# Mutating a minibinder against a Tir chaperone family protein

The starting design is a 63-residue minibinder that lays its first strand alongside a strand of its target, a Tir chaperone family protein from Desulfovibrionaceae.

Target sequence: MQDAFGSLMRGVGERLLQGELSIDNGVSVVIGIDDMLVSAYHLEGPDQVLLYTEVAPLPAEGRQALYAALLEGQTFFRDTAGATLSVNAEAGSVLLQMVLPLRLLDVEVMLRILENFVQVGRHWRAVCSRLAGQQQDSGTGAASGDEAAPPLPPGAMLRV

Starting binder: REIFLVEVDDGRARVNAPGGRSATVELLDRRDDDDYVDYTYRVRLSGSDTWYRVRVRLRKRRR

Binder residues Glu2, Phe4, Val6 and Val8 form backbone hydrogen bonds with target Asp34, Gly32, Val30 and Ser28, respectively. Between them, Ile3 and Leu5 meet hydrophobic target side chains, while the binder's second and fifth strands add flanking contacts. Every structure and effect on binding here is computed by a predictive model, not measured.

## Step 1: Leu5→Ile/Pro18→Leu

Leu5→Ile/Pro18→Leu is predicted to strengthen binding. The binder shifts, and first-strand position 5 trades target Ile23, Val29 and Ile31 for Gly13 and Leu17. In a binder loop, Leu18 keeps proline's contact with target Leu17 and also reaches Gln18. A closer hydrophobic fit may explain the gain, though neither mutation is tested alone. Both carry forward.

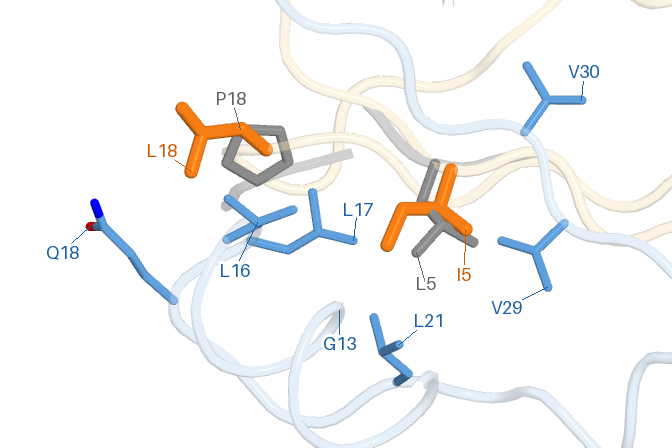
Leu5→Ile/Pro18→Leu, with old side chains in gray, new ones in orange, and target residues including Gly13, Leu17 and Gln18 in blue. Here and below, any dashes link polar atoms that lie close in one sampled model; a bond that most other predictions lack is treated as absent in the text.

## Step 2: Arg53→Met

Arg53→Met, on the fifth strand, scores below the best design so far and is dropped. Both side chains only graze target Leu37, and methionine also brushes target Glu147. These faint contacts do not explain the loss.

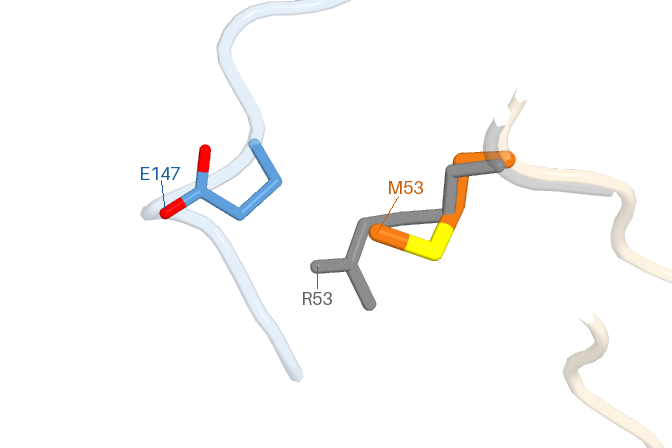
Arg53→Met near target Glu147, with the old binder overlaid on the new pose.

## Step 3: Leu18→Asp

With Leu18→Asp, the design ranks worse. Aspartate still meets target Leu17 but loses Gln18. A short, charged side chain probably suits this partly greasy patch less well, so leucine stays.

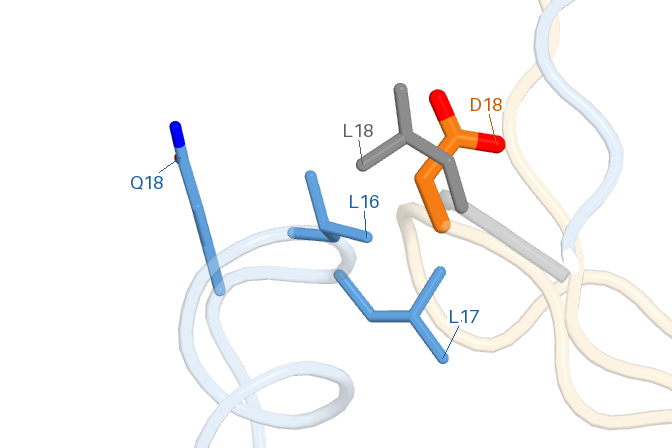
Leu18→Asp beside target Leu16, Leu17 and Gln18.

## Step 4: Glu7→Gln/Asp9→Arg

The first-strand pair Glu7→Gln/Asp9→Arg scores above the best design so far. Glu7 rested against target Ile23; glutamine keeps that contact, adds target Val27, and hydrogen-bonds to the backbone of target Ser22 and Asp24. Where Asp9 only skimmed target Val27, arginine lies against Gly26 and Val27 and bonds to the backbone of Asn25.

Replacing two acids with hydrogen-bond donors plausibly suits this target loop, which carries its own negative charge. Both mutations are kept.

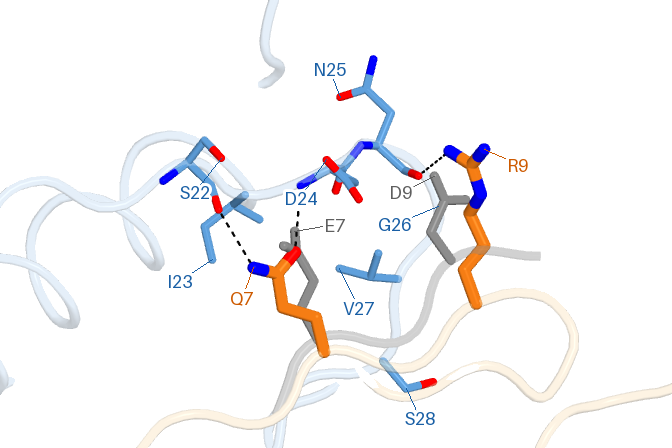
Glu7→Gln/Asp9→Arg along target Ser22 through Ser28.

## Step 5: Gln7→Ser

Gln7→Ser is predicted to weaken binding. Serine loses glutamine's hydrogen bonds and its contacts with target Ile23 and Val27, and binder Arg14 loses a salt bridge to target Asp24. Serine seems too short to reach the loop, which may matter in this pose. Gln7 remains.

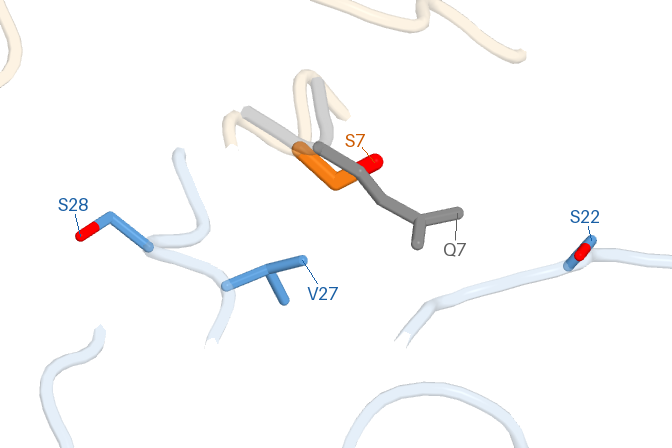
Gln7→Ser near target Ser22, Val27 and Ser28, with the old binder overlaid on the new pose.

## Step 6: Phe4→Asn/Arg57→Ile

Phe4→Asn/Arg57→Ile ranks far worse and is discarded. Asn4 preserves the backbone bond to target Gly32 but loses the ring's packing against Gly32 and Leu37. On the fifth strand, Ile57 loses a hydrogen bond to target Tyr41, and binder Tyr52 also leaves target Asp34 and Asp35. Removing the aromatic cover is a plausible cause, but the two mutations cannot be separated here.

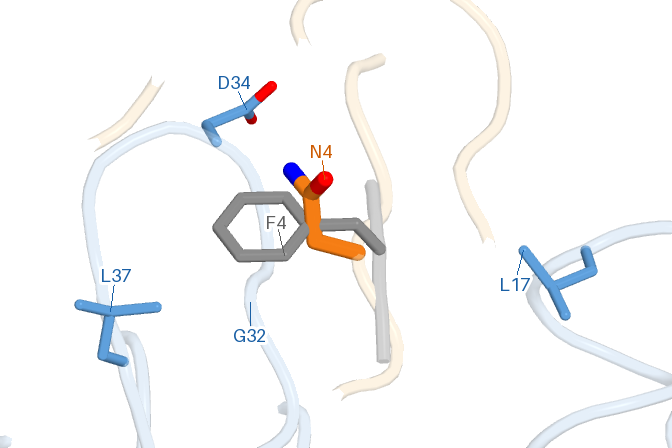
Phe4→Asn among target Leu17, Gly32, Asp34 and Leu37.

## Step 7: Leu58→Glu

Leu58→Glu ranks better and joins the design. This fifth-strand position exchanges a glancing contact with target Ser28 for one with Val27, while a few contacts disappear elsewhere. The interface offers no clear reason for the gain.

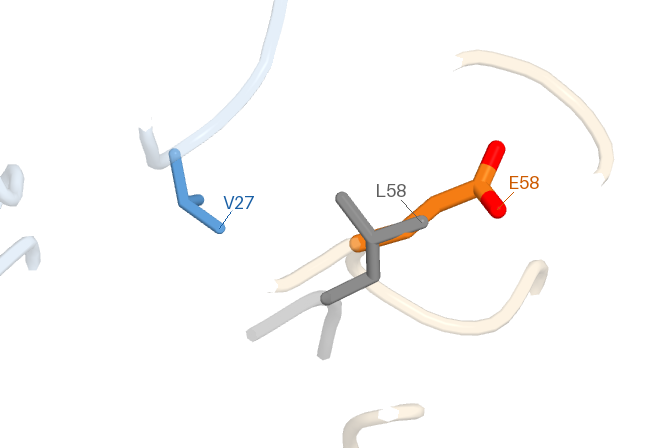
Leu58→Glu near target Val27, with the old binder overlaid on the new pose.

## Step 8: Tyr52→His/Arg53→Pro

Predicted binding is about the same with Tyr52→His/Arg53→Pro. Histidine reproduces tyrosine's bond to the target Asp34 backbone and its contact with Leu37, suggesting that either polar ring can serve. Position 53 stays peripheral. Neither mutation is kept.

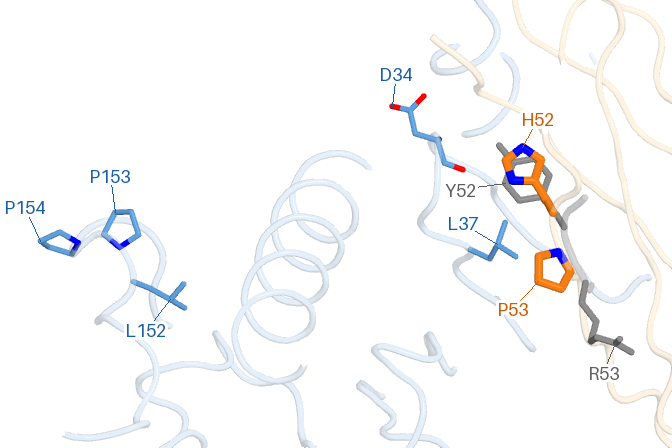
Tyr52→His/Arg53→Pro near target Asp34, Leu37 and Leu152.

## Step 9: Arg14→Ile/Arg53→Pro

Arg14→Ile/Arg53→Pro scores roughly level with the best design so far and is left out. On the second strand, Ile14 gives up arginine's bond to target Ser22 and salt bridge to Asp24, while Pro53 still grazes target Leu37. New hydrogen bonds from binder Gln7, Val8 and Arg57 to target Asn25 may compensate.

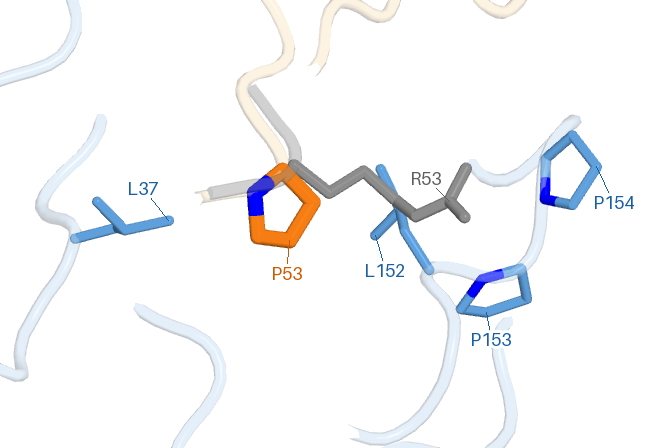
Arg53→Pro with target Leu37 and Leu152 through Pro154.

## Step 10: Gln7→Ser/Arg55→Pro

Gln7→Ser/Arg55→Pro leaves the ranking essentially unchanged and is not adopted. Serine again loses glutamine's loop bonds, and fifth-strand Pro55 loses arginine's contacts with target Pro154 and Leu158. This time the binder shifts, and its Val8 and Arg57 bond to target Asn25, perhaps offsetting the cost that serine showed alone.

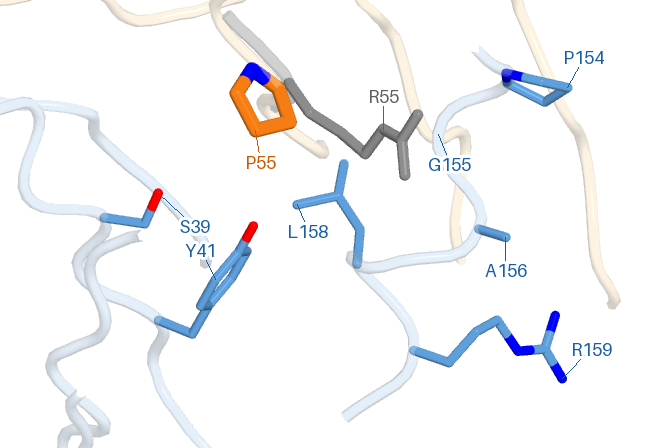
Arg55→Pro amid target Ser39, Tyr41, Pro154 and Leu158.

## Step 11: Val6→Ala/Arg55→Lys

Val6→Ala/Arg55→Lys ranks about the same. Alanine retains the backbone bond to target Val30, which does not involve the side chain. As the pose shifts, Lys55 meets target Leu152 instead of Pro154 and Leu158, and bonds to target Asn25 appear. Val6 and Arg55 stay.

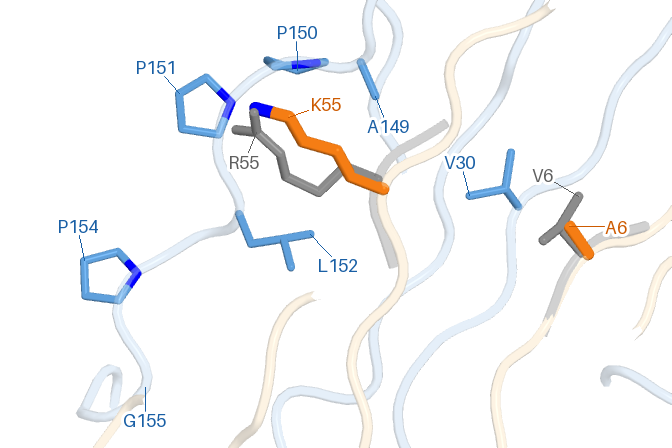
Val6→Ala/Arg55→Lys with target Val30, Leu152 and Pro154.

## Step 12: Arg1→Asn/Arg57→Ser

Arg1→Asn/Arg57→Ser makes little difference to predicted binding and is set aside. At the binder's tip, Asn1 loses the salt bridge to target Asp34. Ser57 gives up target Val27 and Tyr41 but keeps a backbone bond to Ser28 and adds one to Asn25. Neither arginine appears essential.

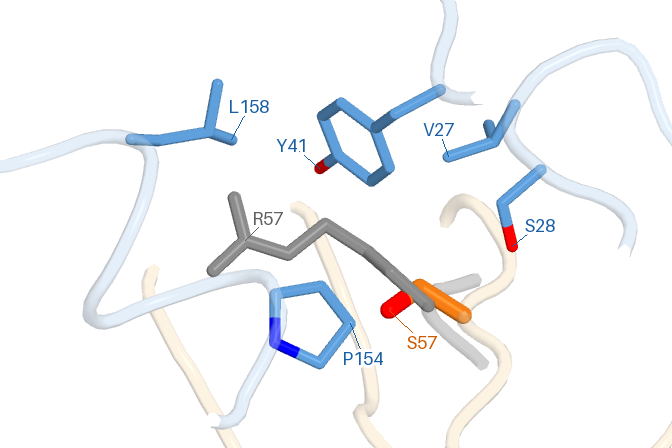
Arg57→Ser near target Val27, Ser28 and Tyr41.

## Step 13: Arg9→Glu

The charge reversal Arg9→Glu scores on a par with the best design so far, so arginine remains. Its salt bridge to target Asp24 becomes a close approach of like charges, and its bond to target Asn25 disappears. Binder Val8 and Arg57 pick up bonds to that asparagine, possibly balancing the loss.

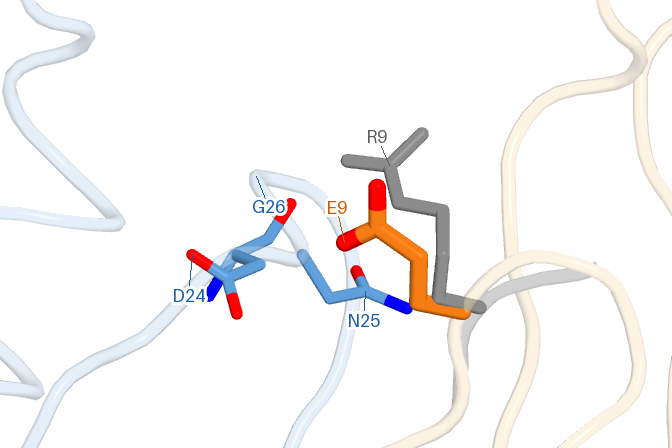
Arg9→Glu beside target Asp24, Asn25 and Gly26.

## Step 14: Ile3→Val/Asp38→Pro

Ile3→Val/Asp38→Pro is predicted to weaken binding and is dropped. Valine still contacts target Leu16, and position 38 has no lasting target contact either way. The contacts leave the cause open: valine may fill less space, or proline may disturb the binder's fourth strand.

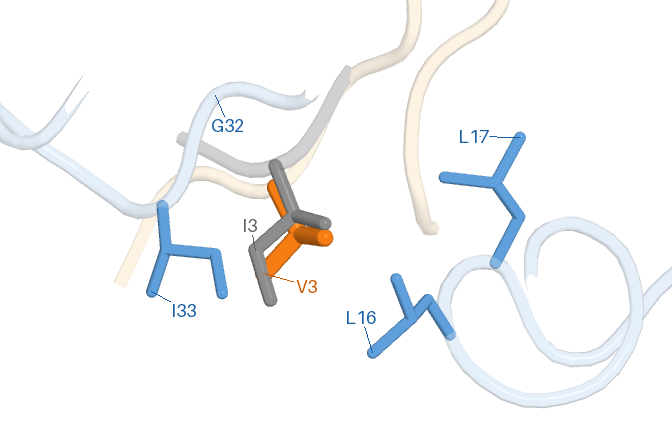
Ile3→Val among target Leu16, Leu17, Gly32 and Ile33.

## Step 15: Thr40→Val/Arg55→Pro

The ranking holds about steady with Thr40→Val/Arg55→Pro, and neither carries forward. Fourth-strand position 40 remains off the interface. Pro55 again releases target Pro154 and Leu158, suggesting those contacts are dispensable, while binder Arg59 gains contact with target Val27.

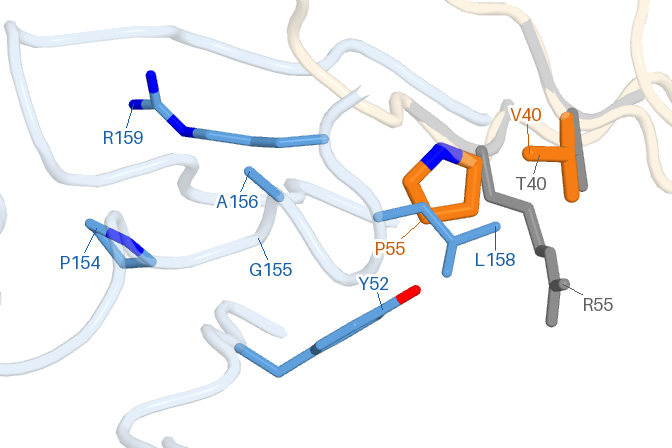
Thr40→Val/Arg55→Pro with target Tyr52, Pro154 and Leu158.

## Step 16: Arg14→Gln/Tyr36→Leu

Arg14→Gln/Tyr36→Leu scores much like the best design so far and is not kept. Gln14 loses the links to target Ser22 and Asp24, while fourth-strand Leu36 takes over tyrosine's contact with target Val27. New bonds to target Asn25 may again compensate.

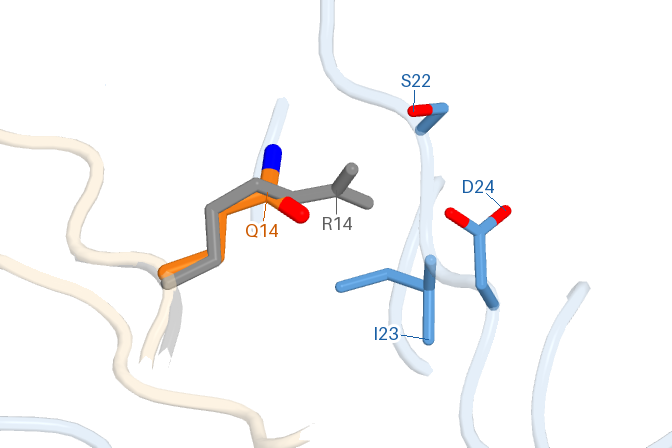
Arg14→Gln near target Ser22, Ile23 and Asp24.

## The design with Leu5→Ile/Glu7→Gln/Asp9→Arg/Pro18→Leu/Leu58→Glu

The best design overall comes from step 7. It ranks far better than the start, and its interface is predicted with confidence.

Final binder: REIFIVQVRDGRARVNALGGRSATVELLDRRDDDDYVDYTYRVRLSGSDTWYRVRVRERKRRR

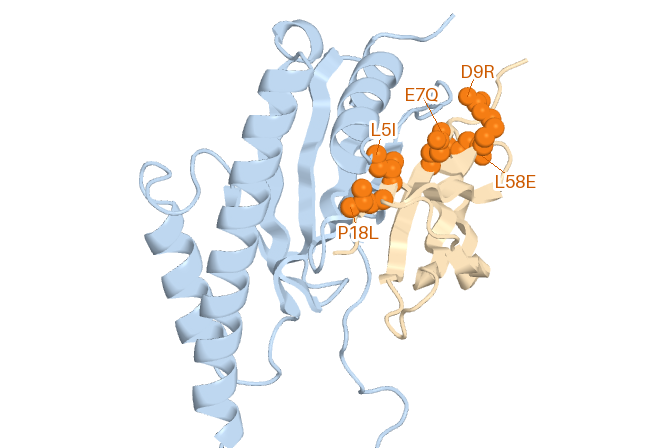
The final complex, with the target in pale blue, the binder in pale orange, and side chains that differ from the start as orange spheres.

## What this target wants from a binder

The predictions favor a first strand whose backbone pairs with target Val30, Gly32 and Asp34, supported by hydrophobic side chains. Binder Ile3 meets target Leu16, Phe4 covers target Gly32 and Leu37, and Ile5 contacts target Gly13 and Ile31. They also favor leucine at binder position 18, against target Leu17 and Gln18, and glutamine at 7, long enough to bond with the target's Ser22–Asp24 loop. Glutamate at 58 is preferred over leucine for unclear reasons.

Binder position 52 accepts either polar ring tested. The arginines at 1, 9, 14, 55 and 57 each prove replaceable in at least one variant, often as other bonds form.

The predictions argue against aspartate at 18, methionine at 53, serine alone at 7, the pair Ile3→Val/Asp38→Pro and, most strongly, Phe4→Asn/Arg57→Ile.